The starting design is a 92-residue minibinder against the N-terminal splicing region of an intein from Anaeromicropila populeti.

Target sequence: MNGGCFVAGTLVLTEDGQKPIEEVKAGDIVQSENPETGEKACKKVVRTFVHMKDELIHVWIAGEEIITTREHPFYVEGEGFVGADDLQRGDRVRLECGKQALVEQVTVEKLTNMVKVYNFEVEDFHTYYDTSITIVYNDSITSYRSNTL

Starting binder: GILEKLEELKDEVEEIEEKIKDKLNKIFDKIRDKFEKLIEKLGGKAKEIAEKELKKFRVLKFKIMQKVKMIFTKIIRRIEKAQKKVEKILNQ

A model of the two together, with the target as the first chain:
């Protein structure tokens, strides 16, 4: 149920373009990818989640900033899944459809006040894209691309 | 009522999950810090070996945290199933 979450303003790829994650609601249609087969399809948002956090991880990949929570998964090529809090500059992370990019920078932001962070569950494939480059998983990572090994 | 008490139980379980995650993260942070300090003192092949083990530690840590998440997800889903059953009974 709880996975990595994102700050308000994080863009999610829907069937009709990009939408801020805090505006996503049950019934919305998002772009998704089957983590076992790589099949892309639009899928329905089943439910949404909001949490309060006082620590954010800033990750820079492919010229874009992703602001997420410490447990957010990234697949590091040659190593496996790593939480955002352990990601390092120079790690080669897997992006959509087998593309890769180097982590440019990772910083930790400690906040004096709690902030809202957002996620949601997607039917069938249980994935969505944050912007055009990162696959977000809301189920067990053990099923992602395991068929390709 | 019963439905309210089940919702309170879900809140308590989520609080317990967060406390466990916090404790585990503190432990893992200490282990990573010790790895990094050891690596600073090493050279040559010993340093390379220690760096490789630190990379394996990152993956192991993630797997452990995912298992914790899965356990609590199952617990919450069982409570939610109970809520649905009670709601159905109350609507009869």
């Amino acid at each position: 149920m709880n996975g990595g979450c994102f700050v308000a303003g994080t863009l999610v790829l829907t069937e009709d373009g990009q939408k801020p994650i805090e505006e996503v609601k049950a019934g919305d249609i998002v772009q998704s990818e089957n983590p076992e087969t790589g099949e892309k399809a639009c899928k329905k948002v089943v439910r949404t989640f909001v949490h309060m956090k006082d620590e954010l991880i800033h990750v820079w990949i492919a010229g874009e900033e992703i602001i997420t929570t410490r447990e957010h998964p990234f697949y590091v090529e040659g190593e496996g899944f790593v939480g955002a809090d352990d990601l390092q500059r120079g790690d080669r992370v897997r992006l959509e459809c087998g593309k890769q990019a180097l982590v440019e920078q990772v910083t930790v932001e400690k906040l004096t006040n709690m902030v809202k962070v957002y996620n949601f569950e997607v039917e069938d494939f249980h994935t969505y894209y944050d912007t055009s480059i990162t696959i977000v998983y809301n189920d067990s990572i053990t099923s992602y691309r395991s068929n390709t090994l | 009522g019963i439905l309210e008490k089940l919702e309170e139980l879900k809140d308590e379980v989520e609080e317990i999950e967060e406390k466990i995650k916090d404790k585990l993260n503190k432990i893992f942070d200490k282990i990573r810090d010790k790895f990094e300090k050891l690596i600073e003192k090493l050279g040559g092949k010993a340093k390379e070996i220690a760096e490789k083990e630190l990379k394996k530690f990152r993956v192991l840590k993630f797997k452990i945290m995912q298992k914790v998440k899965m356990i609590f997800t199952k617990i919450i889903r069982r409570i939610e199933k109970a809520q649905k059953k009670v709601e159905k009974i109350l609507n009869q």

Two binder helices lie against the target. From helix 2, Phe62 packs on the target's Pro73, Phe81, Val82 and Ile141, while Arg58 and Lys61 form salt bridges with its Glu79, Asp85, Asp86 and Asp91. From helix 1, Glu18, Asp29 and Arg32 pair with the target's Lys53, Arg70 and Asp86, respectively.

All structures and outcomes here are computed, by predicting each complex and scoring its interface, and none is measured. Each step makes substitutions in the best design so far and is compared with it.

## Step 1: E17T/K21P/R32E/F62H

The binder's Glu17 and Lys21 graze the target's Asn2, Arg32 pairs with Asp86, and Phe62 covers the hydrophobic patch around Phe81. Predicted binding is far weaker, with no reliable pose. A proline within a helix, an acid facing acids and a more polar ring could each contribute.

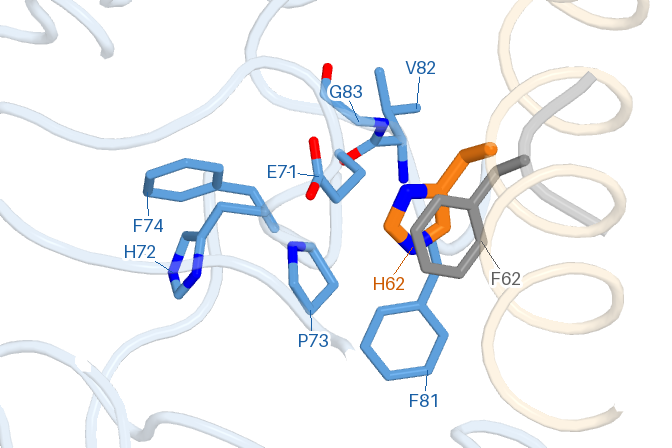
F62H overlaid on the earlier pose near target Pro73, Phe81 and Val82, with the old side chain gray, the new one orange and target residues blue. Each close-up shows one of several predicted models, with close polar atoms joined by dashes; the text goes by what most predictions agree on, which may be fewer bonds.

## Step 2: V59A/F62T/K69Y

Val59 rests on the target's Glu79, Phe62 on the hydrophobic patch and Lys69 on Asn2. The variant scores far below the start and cannot be placed with confidence. Shrinking both 59 and 62 probably removes central packing.

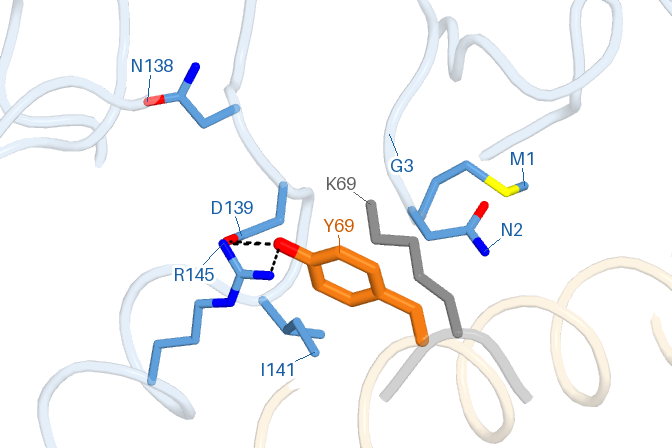
K69Y near target Met1, Asn2 and Asp139.

## Step 3: K21V/K61E/F62Y/Q66M

Lys61 pairs with the target's Asp85 and Asp86, and Phe62 sits on Phe81. Lys21 and Gln66 make only glancing contacts. The set is expected to reduce affinity sharply, and no dependable pose emerges. Glu61 would face two acids, so tyrosine at 62 cannot be judged separately.

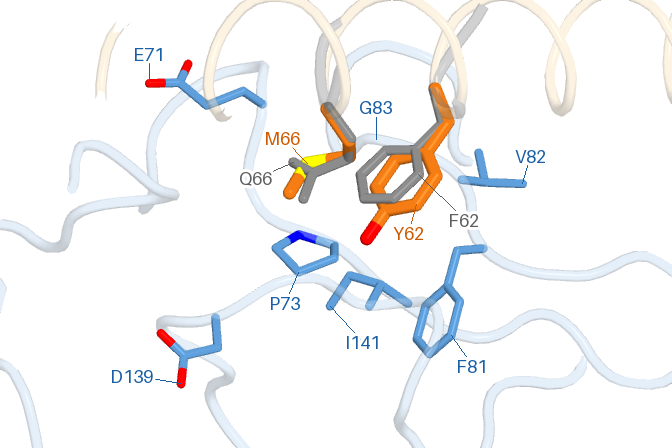
F62Y/Q66M overlaid on the earlier pose near target Pro73, Phe81 and Ile141.

## Step 4: R32E/V59I/F62I

Arg32 bonds to the target's Asp86 and Asp85 backbone, Val59 touches Glu79, and Phe62 covers the patch. This variant is far inferior by the score, its placement uncertain. Isoleucine keeps 62 hydrophobic, but losing the flat ring or reversing the charge at 32 may be costly.

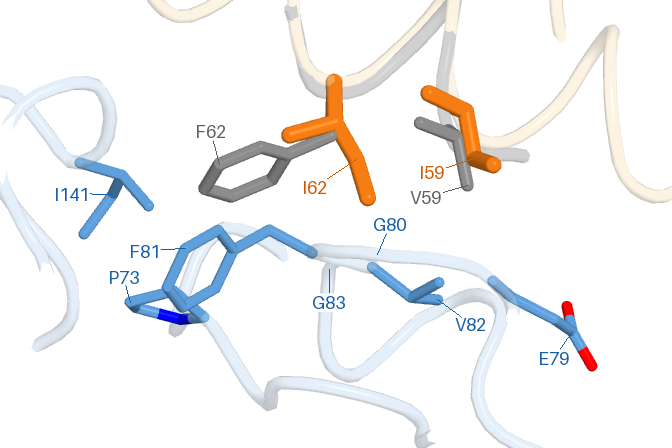
V59I/F62I overlaid on the earlier pose near target Glu79, Phe81 and Val82.

## Step 5: N25F/V59T

Asn25 lies against the target's Arg70, and Val59 against Glu79. The pair is predicted to improve binding and is carried forward. Phe25 packs on both Arg70 and Glu71, while Thr59 keeps the Glu79 contact. The binder's Lys21 and Asp22 gain salt bridges to Glu71 and Lys53, though Glu80 loses its bridge to Arg47. A ring lying across two long side chains plausibly helps, but neither substitution is tested alone.

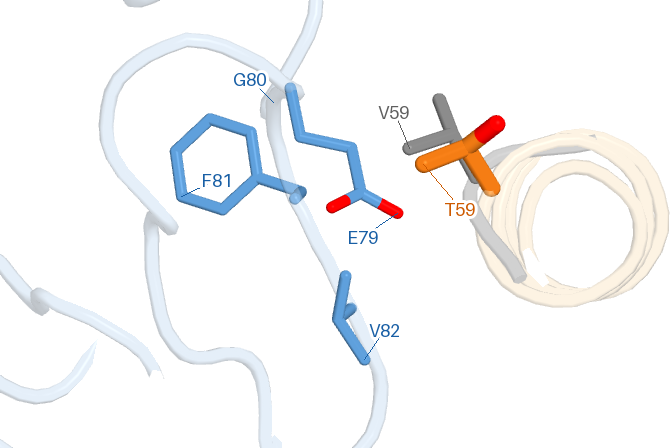
V59T beside target Glu79 and Phe81.

## Step 6: K10R/E18H/R32L

Lys10 and Arg32 sit near like charges, the target's Arg47 and Arg70. Glu18 packs on His51 and pairs with Lys53. Predicted binding is much weaker. Arg10 packs on Arg47 but remains positive, His18 keeps a hydrogen bond and packing with Lys53, and Leu32 has no lasting partner. Lost salt bridges may explain the drop, including those from the binder's Lys21 to Glu71 and Arg58 to Glu79.

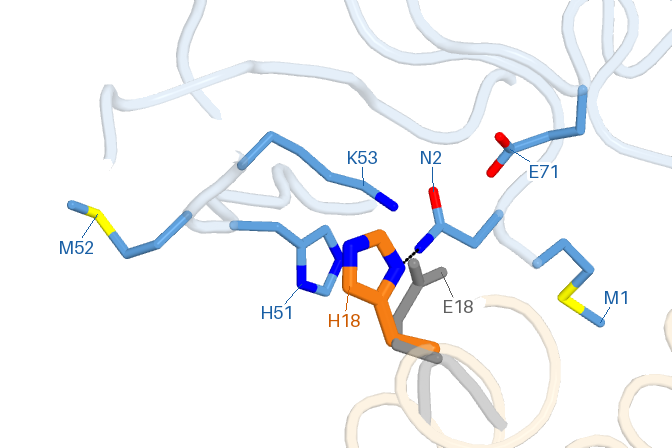
E18H near target His51, Lys53 and Glu71.

## Step 7: E14F/T59V/Q66Y

Glu14 pairs with the target's Arg47 and touches Phe49, Thr59 rests on Glu79, and Gln66 on Ile141. The combination is expected to enhance affinity and becomes the best design so far. Phe14 packs on Met1, Arg47 and Phe49, Tyr66 reaches Leu149, and the restored Val59 stays on Glu79. The binder's Lys69 also gains hydrogen bonds to the backbone of Met1 and Asn2. Added nonpolar contact seems to outweigh the lost salt bridge.

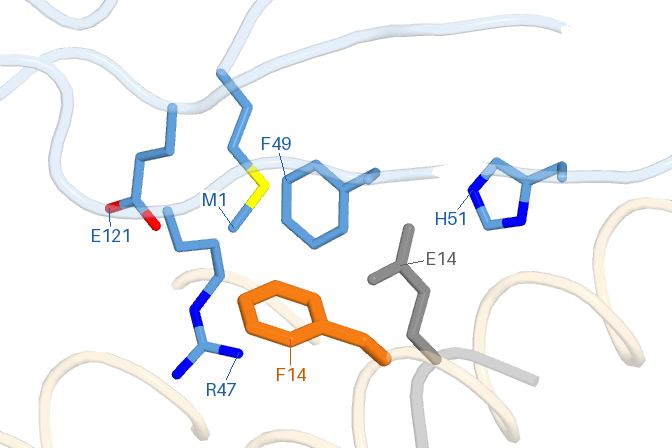
E14F beside target Met1, Arg47 and Phe49.

## Step 8: E7K/F25Y/K61R/T73I

Glu7 and Thr73 brush the target's Arg47 and Met1. Phe25 covers Arg70 and Glu71, and Lys61 bridges Asp85 and Asp86. The variant scores far below the best design so far. Tyr25 preserves the packing, and Lys7 and Ile73 find no stable partner. Arg61 pairs only with Asp86, and the binder's Asp22 loses Lys53, so thinner charge pairing is a possible cause.

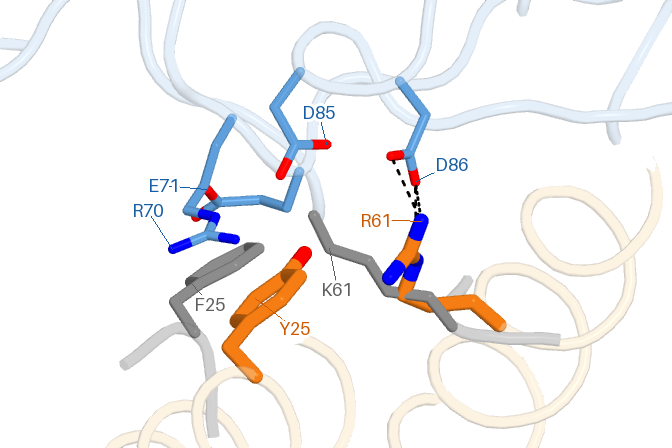
F25Y/K61R near target Arg70, Glu71, Asp85 and Asp86.

## Step 9: D11M/F14V/E18N

Asp11 has no regular partner, Phe14 packs on the target's Met1, Arg47 and Phe49, and Glu18 engages His51 and Lys53. These substitutions are predicted to impair binding. None of the new side chains holds a contact, probably because valine and asparagine are too short here.

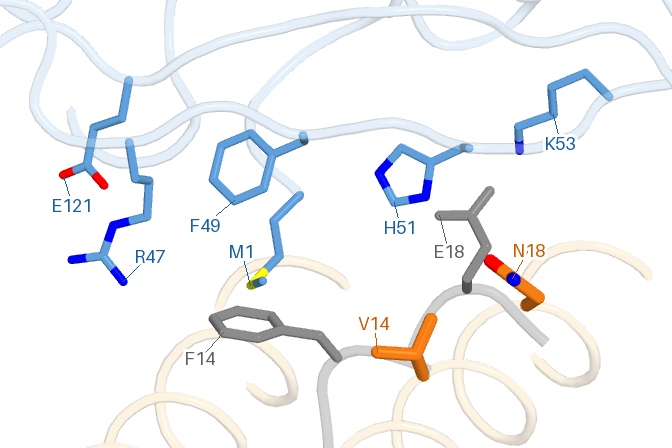
F14V/E18N near target Arg47, Phe49 and Lys53.

## Step 10: F25E/K55S/R58Y/K61R

Phe25 lies on the target's Arg70 and Glu71, and Lys55 bonds to Gln88. Arg58 pairs with Glu79 and Asp91, and Lys61 with Asp85 and Asp86. Predicted binding is far weaker, without a trustworthy pose. Removing two positive charges and adding a negative one likely suits this acidic surface poorly.

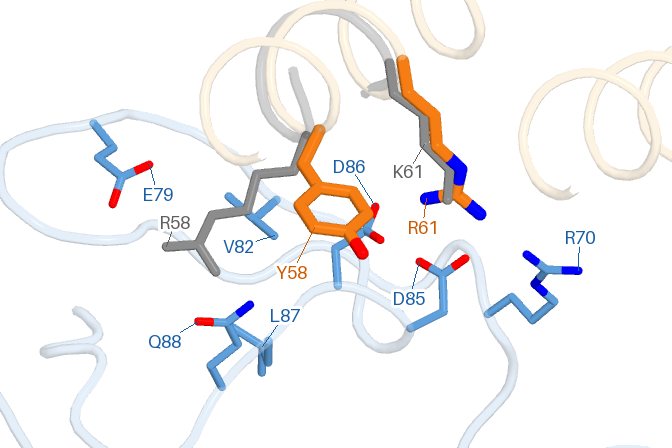
R58Y/K61R overlaid on the earlier pose near target Glu79, Asp85 and Asp86.

## Step 11: E18D/D29N/V59A/F62N

Glu18 and Asp29 pair with the target's Lys53 and Arg70, while Val59 packs on Glu79 and Phe62 on the hydrophobic patch. By the score the result is greatly inferior, and its pose is unreliable. Small, polar Asn62 is one suspect, along with the charge lost at 29.

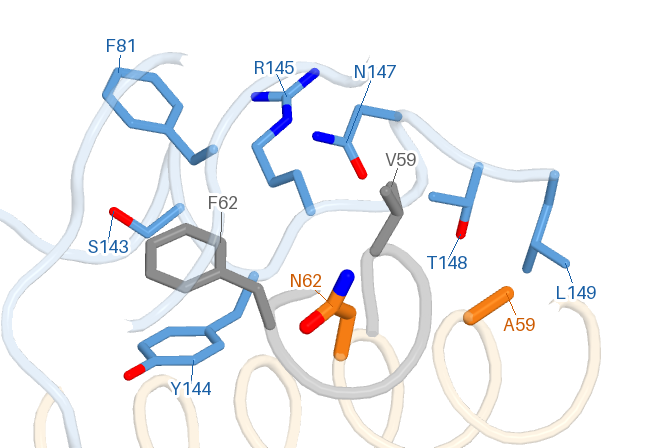
V59A/F62N with target Phe81, Tyr144 and Leu149.

## Step 12: F14L/E18A/F25L

Phe14 touches the target's Met1, Arg47 and Phe49, Glu18 pairs with Lys53, and Phe25 spans Arg70 and Glu71. The variant is expected to reduce affinity. Leu14 retains Phe49 and bonds to Asn2 through its backbone, Leu25 retains only Arg70, and Ala18 hardly reaches the target. Leucine appears to cover less surface than the rings, and the Lys53 pairing at 18 is gone too.

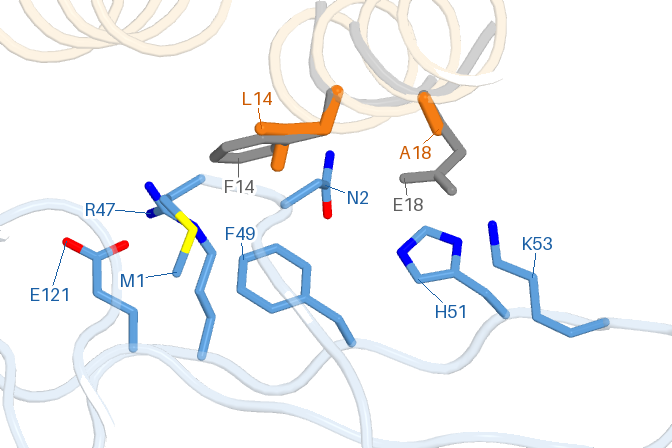
F14L/E18A near target Asn2, Phe49 and Lys53.

## Step 13: F25Y/L54F/K69L/T73D

Phe25 packs on the target's Arg70 and Glu71, and Leu54 has no consistent partner. Lys69 bonds to the backbone of Met1 and Asn2, and Thr73 grazes Met1. This design is superior by the score and is carried forward. Tyr25 keeps both contacts, Phe54 packs on Gln88, Leu69 packs on Met1 and Asn2, and Asp73 makes no lasting contact. The binder's Arg32 regains the Asp85 backbone, while Phe14 loses its packing on Met1 and Phe49. New packing at 54 and 69 may account for the gain. F25Y also appears in step 8, which suggests its companions decide the outcome.

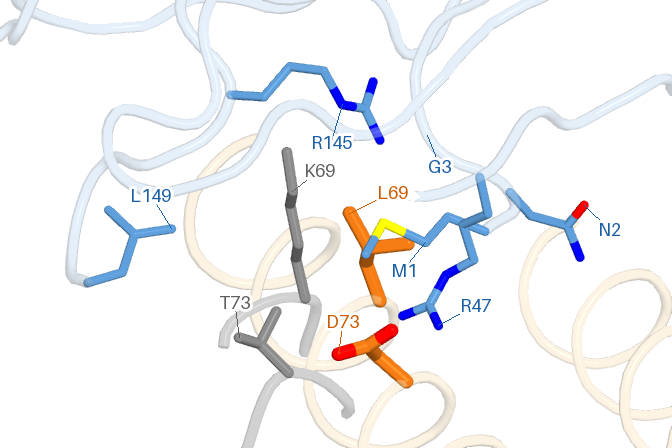
K69L/T73D near target Met1, Asn2 and Arg47.

## Step 14: E18R/Y25Q/F54L/Y66L

Glu18 now only skims the target's Asn2 and Lys53, as Tyr66 does Arg145. Tyr25 packs on Arg70 and Glu71, and Phe54 on Gln88. The set is predicted to impair binding severely. The pose moves, and Gln25 touches Arg70 and bonds to Asp85, but the other new residues hold no contacts. Losing three rings probably costs more than one hydrogen bond repays.

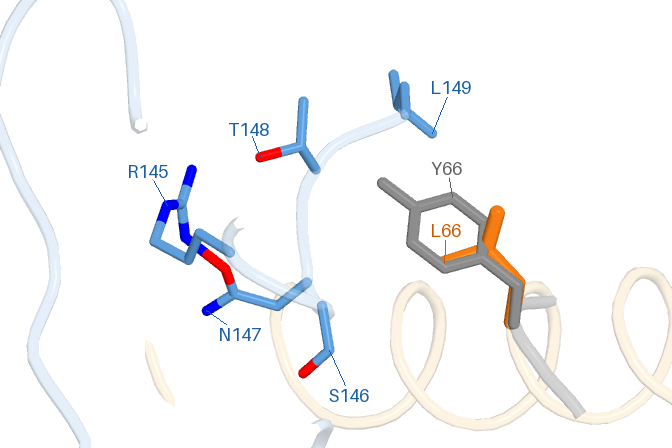
Y66L near target Arg145 and Leu149.

## Step 15: E18L/K61T/Y66S/L69F

Glu18 and Tyr66 touch the target lightly, Lys61 bridges its Asp85 and Asp86, and Leu69 rests on Met1 and Asn2. The variant scores far below the best design so far and has no convincing placement. Losing the charge at 61 is a plausible cause, though not isolated.

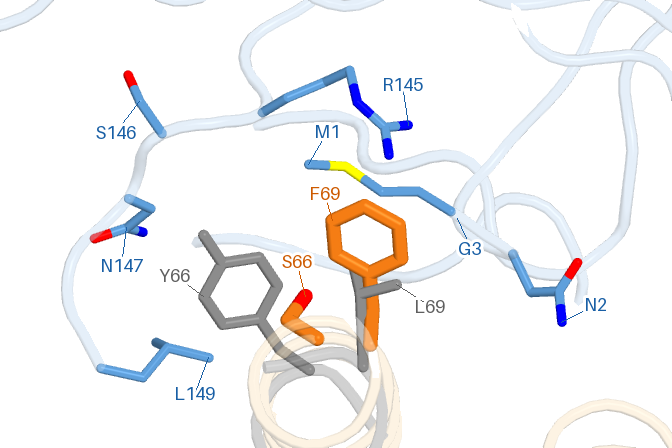
Y66S/L69F overlaid on the earlier pose near target Met1, Asn2 and Arg145.

## Step 16: F14D/Y25P/F62Q/R77E

Phe14 brushes the target's Met1 and Asn2, Tyr25 covers Arg70 and Glu71, Phe62 sits on the patch, and Arg77 lies near the like-charged Arg47. Predicted binding is weaker. In a shifted pose, Gln62 bonds to the Glu71 and Gly83 backbone and packs on Phe81, Val82 and Tyr144. Pro25 scarcely reaches Arg70, and neither new acid finds a partner. Glutamine's contacts may partly replace the ring's, softening the loss.

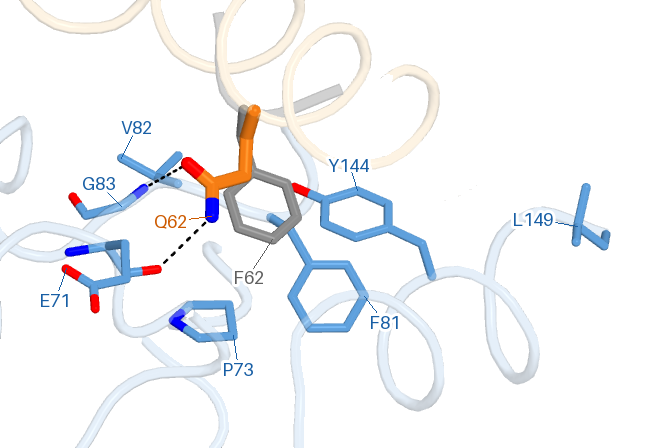
F62Q among target Glu71, Phe81, Val82 and Gly83.

## Step 17: I16V/Y25K/Y66F

Ile16 has no steady partner, Tyr25 packs on the target's Arg70 and Glu71, and Tyr66 grazes Arg145. A large reduction in affinity is expected. Val16 stays uninvolved and Phe66 packs on Tyr144 and Leu149, but Lys25 hardly contacts Arg70. Replacing a ring with a positive charge beside that arginine is the likeliest cause.

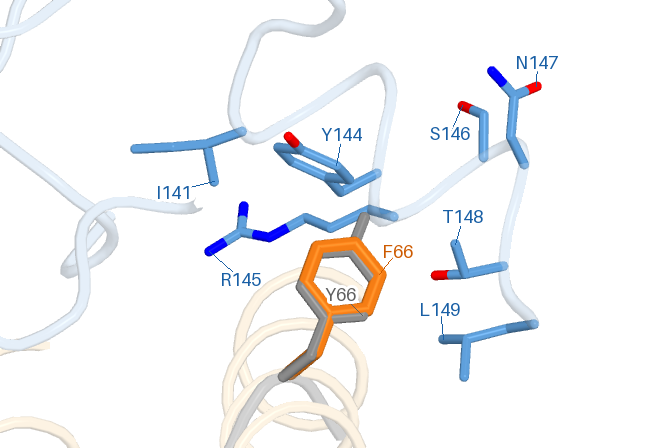
Y66F near target Tyr144, Arg145 and Leu149.

## The best design and what the target wants

The design from step 13 is best overall. It carries E14F/N25Y/L54F/Q66Y/K69L/T73D, scores far above the start and has a confidently predicted interface.

Final binder: GILEKLEELKDEVFEIEEKIKDKLYKIFDKIRDKFEKLIEKLGGKAKEIAEKEFKKFRVLKFKIMYKVLMIFDKIIRRIEKAQKKVEKILNQ

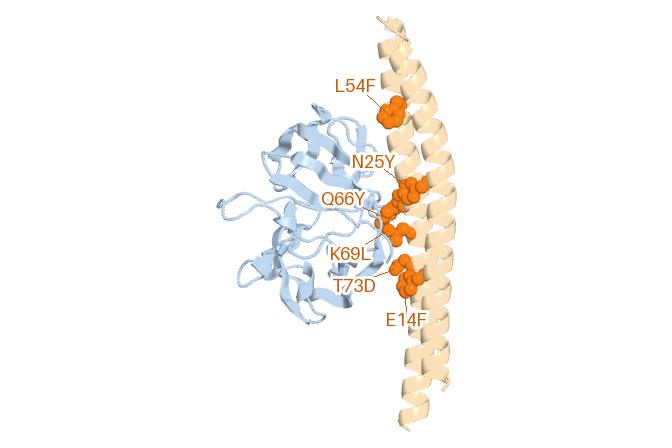
The final complex, with the target pale blue, the binder pale orange and side chains that differ from the start as orange spheres.

The predictions favor two aromatic anchors on the binder: phenylalanine at 62 on the target's Pro73, Phe81 and Val82, and phenylalanine or tyrosine at 25 across its Arg70 and Glu71. Around these, they favor the binder's Arg32, Arg58 and Lys61 facing the acidic Glu79, Asp85, Asp86 and Asp91, with Asp29 paired to the target's Arg70.

At the edges, the binder's Phe54 and Leu69 add packing on Gln88 and the target's N-terminus, and 59 accepts valine or threonine. Phe14 and Tyr66 arrive with a predicted gain but end with only light contacts, so their value is less certain.

The predictions argue against replacing Phe62, giving up the ring at 25, placing acids opposite the acidic patch or introducing proline into helix 1. Every variant that replaces Glu18 or Lys61 also scores lower, even with arginine at 61. Because substitutions always come in groups, these preferences are inferred from recurring patterns.